The starting design is an antibody Fv that sits against a set of strands and neighbouring loops on the putative ATP-dependent RNA helicase TDRD12 from Bombyx mori.

Target: LSKPKICWSQNKNTVKLKILIAGIEDYKLKIEDRAVAFSANHCDVEYGFKLELYGVVDVNKSRHSNKGQYVLVTMTKLMCRNWLALT

Starting design: VH: QVQLVQSGAEVKKPGASVKVSCKAFGYTFTGHLMHWVRQAPGQGLEWVGWINPNEGFTEYAQKFQGRVTMTRDTSISTAYMELSRLRSDDTAVYYCARWDEKWDFGAFDVWGQGTMVTVSS VL: DIQMTQSPSSVSASVGDRVTIACRASQDILSYLNWYQQRPGKAPQLLIYASSSLQSGVPSRFSGSGSGTDFTLTINSLQPEDFATYYCQQYSWLPYTFGGGTKLEIK

Predicted complex (target, then binder):
Amino acid sequence: LSKPKICWSQNKNTVKLKILIAGIEDYKLKIEDRAVAFSANHCDVEYGFKLELYGVVDVNKSRHSNKGQYVLVTMTKLMCRNWLALT
Amino acid sequence: QVQLVQSGAEVKKPGASVKVSCKAFGYTFTGHLMHWVRQAPGQGLEWVGWINPNEGFTEYAQKFQGRVTMTRDTSISTAYMELSRLRSDDTAVYYCARWDEKWDFGAFDVWGQGTMVTVSS
Amino acid sequence: DIQMTQSPSSVSASVGDRVTIACRASQDILSYLNWYQQRPGKAPQLLIYASSSLQSGVPSRFSGSGSGTDFTLTINSLQPEDFATYYCQQYSWLPYTFGGGTKLEIK
């Protein structure tokens, strides 16, 4: 199971996660209050990971999208403060 | 000064192929995605696809899959779009456009002048 | 595919008027929406990115707003050079898609 490269950024309200797989057609993403899980099959390679997040997110206000060069996960923090790390 | 300069207008018959070039000036060619967008006469804009000039990876809109090929030559900072099995409804101006992106916000910040491709019998 | 619906398809206005152009996405695109201006016979030019941010060199009479599915381009105090066609474009999800355009004509 291959782990894609990821990077992330934040402000006080939001954590954004880039999953650096270009050209993906289909994927599964699950956002829980303290976790995010990703899986996909792409070019006959099976990708996946699960991250346990530093803080709590509001699942109902969190989104993801396929931007082409990467999958973007936008998570709304439950508490509006900076995290010290992603996990 | 950032600039994209495209090859000249083309007139083709149905079933032929066309290859449009787009030469980049004033920036590091491999540092930005290059997209292609077309516009039929009197119509709106339609995304065709993109190429990553650094690695050569491409993505095409599904309606063009199998008929379009995007390539580049990094030694002359030039991107190419080839469209095969041309039909009359492929008549359009074809633009190359640079995608400039800062983290998650991007846009087509520089466009070529456009190349008119006319397909008629 | 995400459909982008612009309204109106055309509008007539006078120099000095305030014009509002709407763009609706068929699903939530957050703020991943751009606006372009296209003058007759010319390539499009970027006006607004990230829904509301002005591109460098664009006059402050242009403004963008909205998030989610409903977006607006506003032109305050219309100038003669503003008579053109305006397109919205989403990049939340491939394929990138454009609205059908709004043609702004002189009255």
């Amino acid at each position: 199971l291959s782990k894609p490269k990821i990077c992330w950024s934040q402000n006080k309200n939001t954590v954004k996660l880039k999953i650096l797989i270009a050209g993906i057609e289909d994927y599964k993403l699950k956002i829980e209050d303290r976790a995010v899980a990703f899986s996909a099959n792409h070019c006959d390679v099976e990708y996946g990971f699960k991250l346990e997040l530093y803080g709590v997110v509001d699942v109902n206000k969190s989104r993801h999208s396929n931007k082409g060069q990467y999958v973007l996960v936008t998570m709304t923090k439950l508490m509006c403060r900076n995290w010290l790390a992603l996990t | 000064q950032v600039q994209l300069v495209q090859s000249g207008a083309e007139v083709k018959k149905p079933g032929a192929s066309v290859k449009v070039s787009c030469k980049a000036f004033g920036y590091t060619f491999t540092g930005h995605l290059m997209h292609w967008v077309r516009q039929a006469p009197g119509q709106g804009l339609e995304w065709v696809g993109w190429i990553n000039p650094n690695e050569g990876f491409t993505e095409y809109a599904q309606k063009f899959q199998g008929r379009v090929t995007m390539t580049r030559d990094t030694s002359i900072s030039t991107a190419y779009m080839e469209l095969s099995r041309l039909r009359s409804d492929d008549t359009a101006v074809y633009y190359c456009a640079r995608w400039d992106e800062k983290w998650d916000f991007g846009a087509f910040d520089v466009w070529g002048q456009g190349t008119m491709v006319t397909v008629s019998s | 595919d995400i459909q982008m619906t612009q309204s109106p398809s055309s509008v007539s206005a006078s120099v000095g008027d305030r014009v509002t152009i709407a763009c609706r996405a068929s699903q939530d695109i957050l703020s991943y929406l751009n606006w372009y201006q296209q003058r007759p016979g010319k390539a499009p030019q970027l006006l607004i990115y990230a829904s509301s941010s002005l591109q460098s060199g664009v006059p402050s009479r242009f403004s963008g707003s909205g998030s989610g599915t409903d977006f607006t381009l506003t032109i305050n105090s219309l100038q003669p050079e503003d008579f053109a066609t305006y397109y919205c474009q989403q990049y939340s999800w491939l394929p990138y898609t454009f609205g059908g355009g709004t043609k702004l004509e002189i009255k």

Numbering runs sequentially along each chain, without an antibody numbering scheme, and binder residues are marked VH or VL. In CDR-H3, VH Trp103 lies across the target's strands, while CDR-L3 follows target Ser65 to Gly68. Every structure and every effect on binding here is computed by a predictive model, and none is measured.

VL S92E replaces a CDR-L3 serine that has a backbone hydrogen bond with target Ser65. What does this mutation do to binding?

Result: Predicted binding is about unchanged, and the start remains the running best. Glutamate keeps the bond and adds salt bridges to target Arg63 and Lys67. Losses elsewhere, including a hydrogen bond between VH Asp104 and target Lys67, may offset the gain.

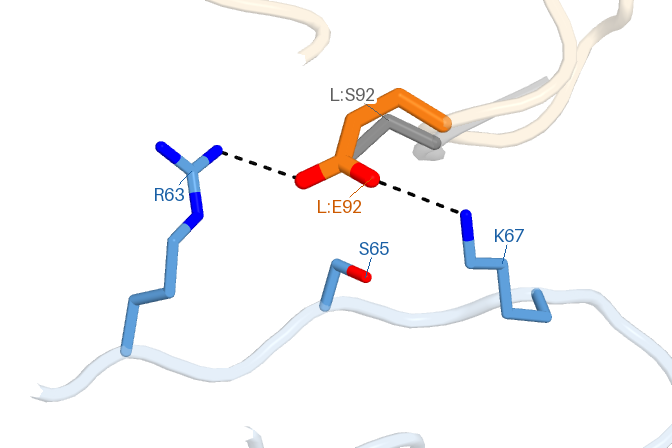
VL S92E beside target Arg63, Ser65 and Lys67, with the old side chain gray, the new one orange and target residues blue. Throughout, dashed lines are the polar contacts of just the one model drawn; the discussion ignores those that don't recur across predictions.

VL L94Y changes a CDR-L3 leucine that rests against target Gly68 and pairs backbone to backbone with target Asn66. Is it fair to say this mutant outperforms the running best?

Result: No, it is predicted to do far worse, and leucine stays. The model cannot place this mutant reliably, so its contacts are unknown. Perhaps tyrosine is too bulky where the two backbones come so close.

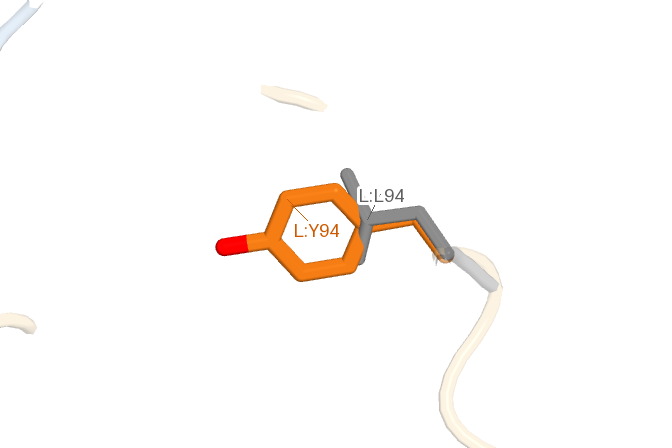
VL L94Y, with the old binder laid onto the new pose and no target residue near enough to draw.

VL S92D returns to the serine bonded to target Ser65. Which ranks higher, this mutant or the running best?

Result: The mutant is predicted to bind more strongly and becomes the running best. Aspartate forms salt bridges with target Arg63 and Lys67, and supplements the backbone bond to target Ser65 with further hydrogen bonding. Glutamate reaches the same charges without benefit, so the advantage probably lies in how the shorter side chain fits.

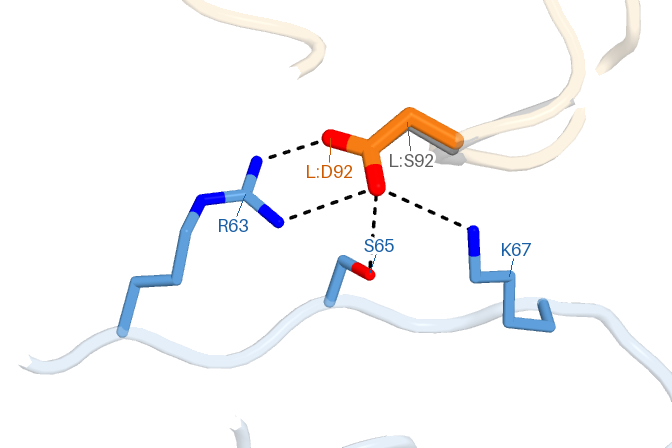
VL S92D with target Arg63, Ser65 and Lys67.

VL Y32F removes the hydroxyl from a CDR-L1 tyrosine lying against target Lys67 and Leu72. Is this a stronger or weaker binder?

Result: Far weaker in the prediction, so tyrosine stays. No dependable pose emerges. The hydroxyl seems to matter, although the tyrosine's contacts do not show why.

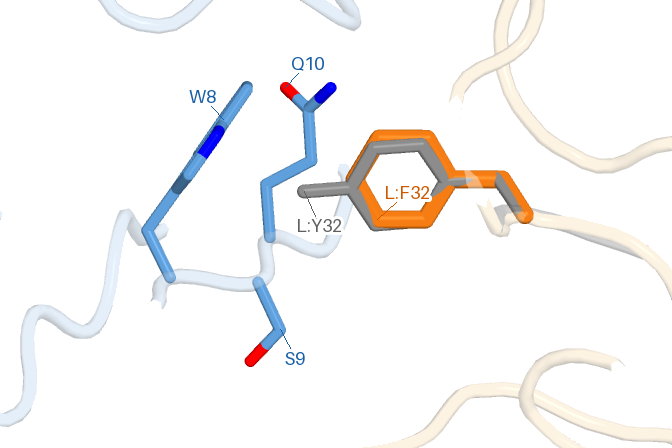
VL Y32F, with the old binder laid onto the new pose and target Trp8, Ser9 and Gln10 drawn.

VH W103E comes paired with VL L94Y. The tryptophan touches target Cys7, Trp8, Ser9, Lys16, Lys18 and Leu72, with backbone hydrogen bonds to target Lys18 and Tyr70. The leucine runs along target Asn66 to Gly68. Any benefit from the pair?

Result: None. It is a large predicted liability, gives no trustworthy pose and is dropped. Glutamate is unlikely to replace a broad ring's packing, but VL L94Y already does badly alone, so the cost of VH W103E cannot be separated out.

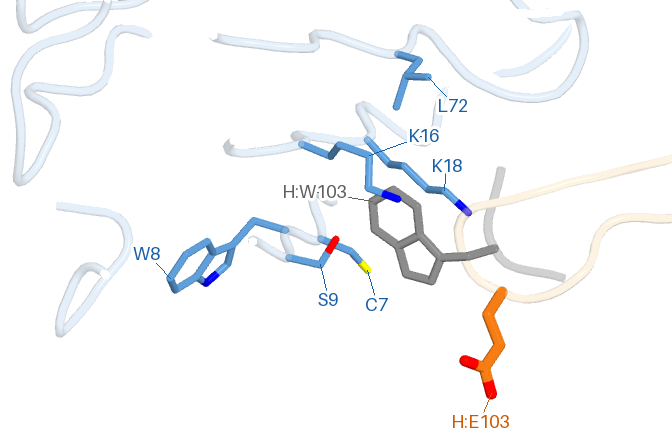
VH W103E with target Cys7, Trp8, Ser9, Lys16, Lys18 and Leu72.

VH L33T and VL L94S exchange two leucines for smaller, polar residues. The first leucine, in CDR-H1, touches target Gln69, and the second lies along target Asn66 to Gly68. What happens to binding?

Result: Predicted binding strengthens, and both mutations carry forward. VH Thr33 still touches target Gln69. VL Ser94 keeps the backbone bond to target Asn66 but gives up packing against target Lys67 and Gly68. A small residue may ease that close approach, though neither mutation can be credited alone.

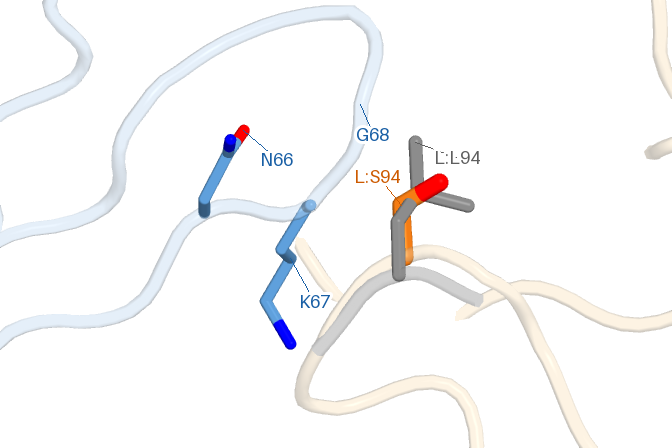
VL L94S with target Asn66, Lys67 and Gly68.

VL L30S shortens a CDR-L1 leucine that leans on target Arg63. Can we say it beats the running best?

Result: No, the two are predicted to be on par, and leucine stays. Serine still touches target Arg63 while contacts elsewhere come and go, which suggests that leucine's bulk is dispensable here.

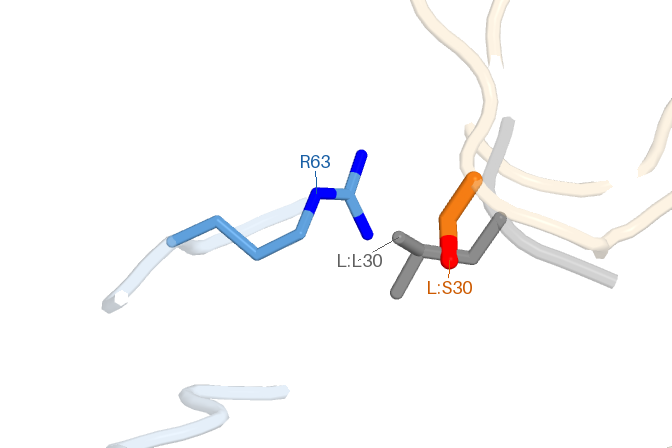
VL L30S with target Arg63.

VL W93N replaces a CDR-L3 tryptophan resting on target Ser65 and Asn66. How does it rank against the running best?

Result: The mutant appears slightly stronger in the model and takes over. Asparagine only grazes those two residues, so the contacts do not explain the gain. This polar patch may simply have little use for a large ring.

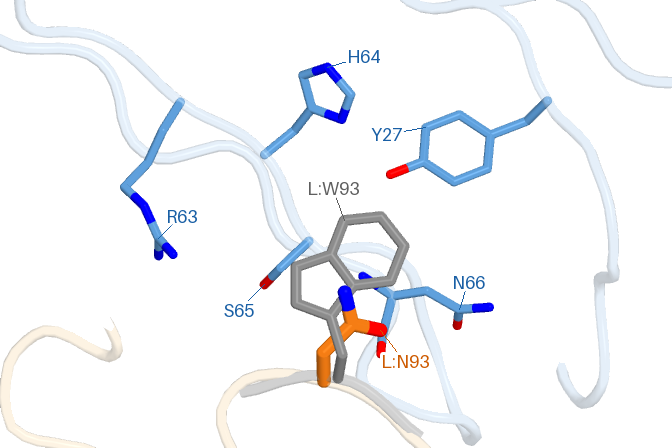
VL W93N with target Tyr27 and Arg63 to Asn66.

VH T33M puts a longer, flexible side chain in place of the threonine touching target Gln69. Stronger or weaker?

Result: Neither. Predicted binding is about level, and threonine stays. Methionine meets the same glutamine, and its extra length apparently adds little.

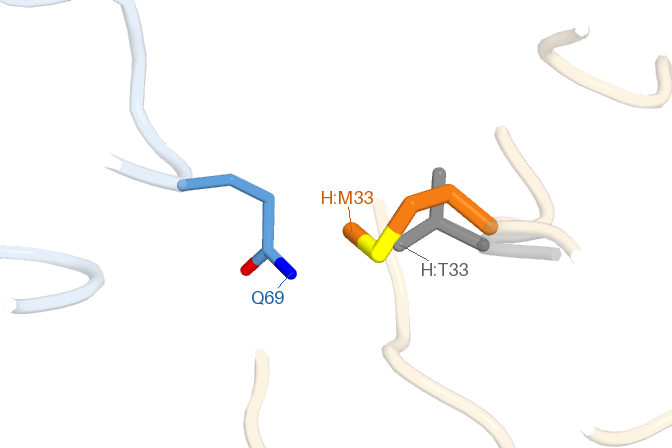
VH T33M with target Gln69.

VL Y32D puts an acid in place of the tyrosine that now rests on target Lys67. Does binding gain anything?

Result: No, the predicted loss is large, and tyrosine is kept. Aspartate does form a salt bridge with target Lys67, but VH Trp103 loses its backbone bonds to target Lys18 and Tyr70. Since phenylalanine also fares badly, the ring and hydroxyl together may help seat the wider interface.

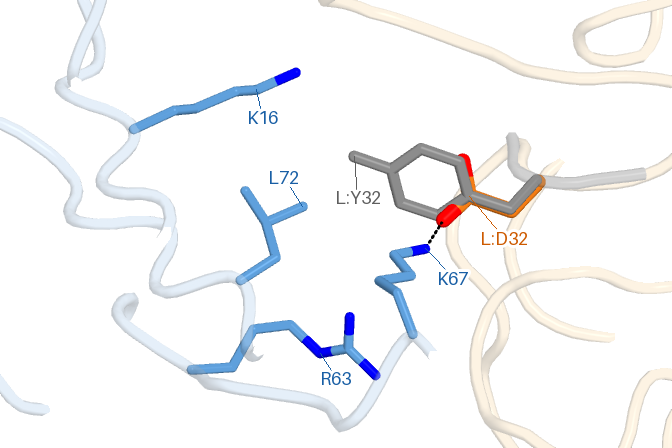
VL Y32D with target Lys16, Arg63, Lys67 and Leu72.

VH T33W brings a double ring to where threonine meets target Gln69. What is the consequence for binding?

Result: Essentially none is predicted, so threonine remains. Tryptophan reaches target Ala22 as well as Gln69, while VH Trp50 trades target Gln69 for Gly23. These changes seem to balance out.

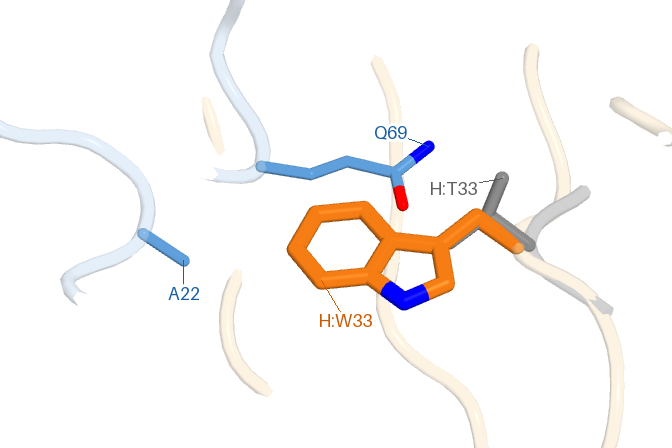
VH T33W with target Ala22 and Gln69.

VH T33Y swaps that threonine beside target Gln69 for a ring bearing a hydroxyl. Is it true that this mutant outperforms the running best?

Result: Yes, by a slight predicted margin, and it becomes the running best. Tyrosine lies against target Gln69, and VH Trp50 again shifts to target Gly23. That shift also occurs with tryptophan, so it cannot be the whole reason. Tyrosine's shape or polarity may suit the glutamine a little better.

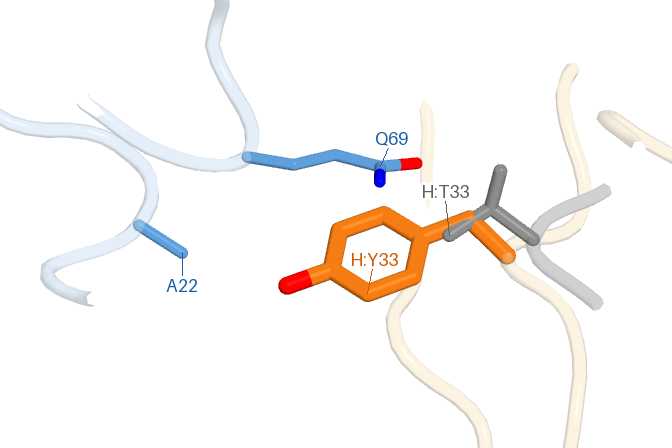
VH T33Y with target Ala22 and Gln69.

VL Y96D replaces a CDR-L3 tyrosine that hydrogen bonds to the backbone of target Lys67. Which binds more strongly, the mutant or the running best?

Result: The running best has a slight predicted edge and stays. Aspartate makes no lasting contact with the target, probably because it is too short to reach.

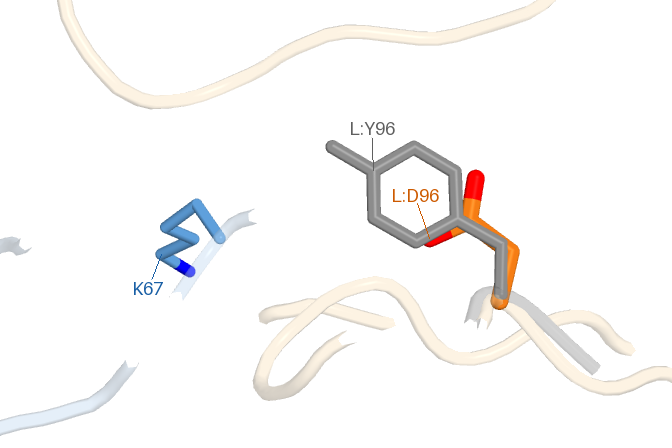
VL Y96D with target Lys67.

VH Y33S keeps a hydroxyl but removes the ring lying against target Gln69. Does that make a stronger or weaker binder?

Result: A weaker one, as modelled, so tyrosine stays. Serine has no stable contact with the target, and VH Trp50 leaves target Ala22 and Gly23 for Gln69. This position probably needs enough side chain to reach the glutamine.

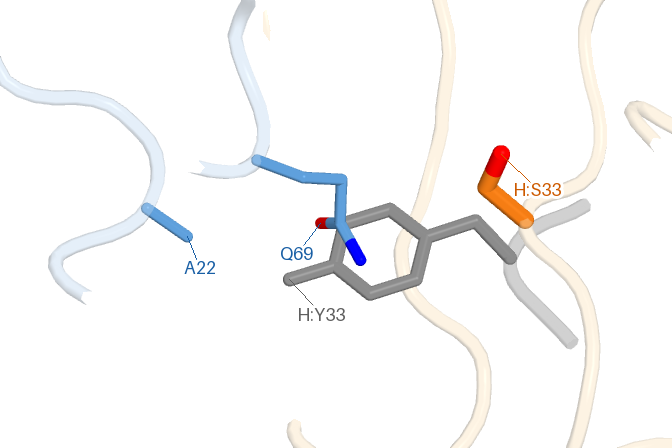
VH Y33S with target Ala22 and Gln69.

The best design in the series carries VH L33Y with VL S92D, W93N and L94S. It is predicted to bind far better than the start, and its interface is modelled with confidence.

Final design: VH: QVQLVQSGAEVKKPGASVKVSCKAFGYTFTGHYMHWVRQAPGQGLEWVGWINPNEGFTEYAQKFQGRVTMTRDTSISTAYMELSRLRSDDTAVYYCARWDEKWDFGAFDVWGQGTMVTVSS VL: DIQMTQSPSSVSASVGDRVTIACRASQDILSYLNWYQQRPGKAPQLLIYASSSLQSGVPSRFSGSGSGTDFTLTINSLQPEDFATYYCQQYDNSPYTFGGGTKLEIK

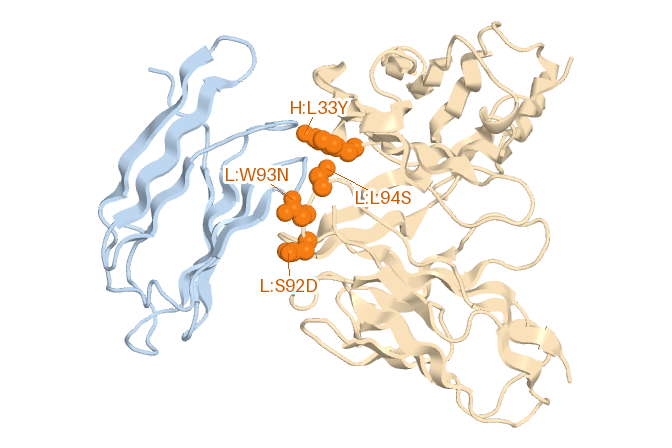
The whole final complex, with the target pale blue, the binder pale orange and side chains that differ from the start as orange spheres.

So what does this target want from a binder? The predictions favor a short acid at VL 92, where aspartate engages target Arg63, Ser65 and Lys67. They strongly favor tyrosine at VL 32 against target Lys67, and mildly favor it at VL 96 by that lysine's backbone and at VH 33 against target Gln69. VH Trp103 provides broad packing across the strands, although its contribution is never tested alone. Small polar residues appear to suit VL 93 and 94, with the backbone of VL 94 paired to target Asn66, while VL 30 accepts leucine or serine.

The predictions argue against tyrosine's bulk at VL 94, serine at VH 33 and phenylalanine at VL 32. They also argue against adding an acid merely because a target lysine is near: aspartate helps at VL 92, but costs a great deal at VL 32 and a little at VL 96.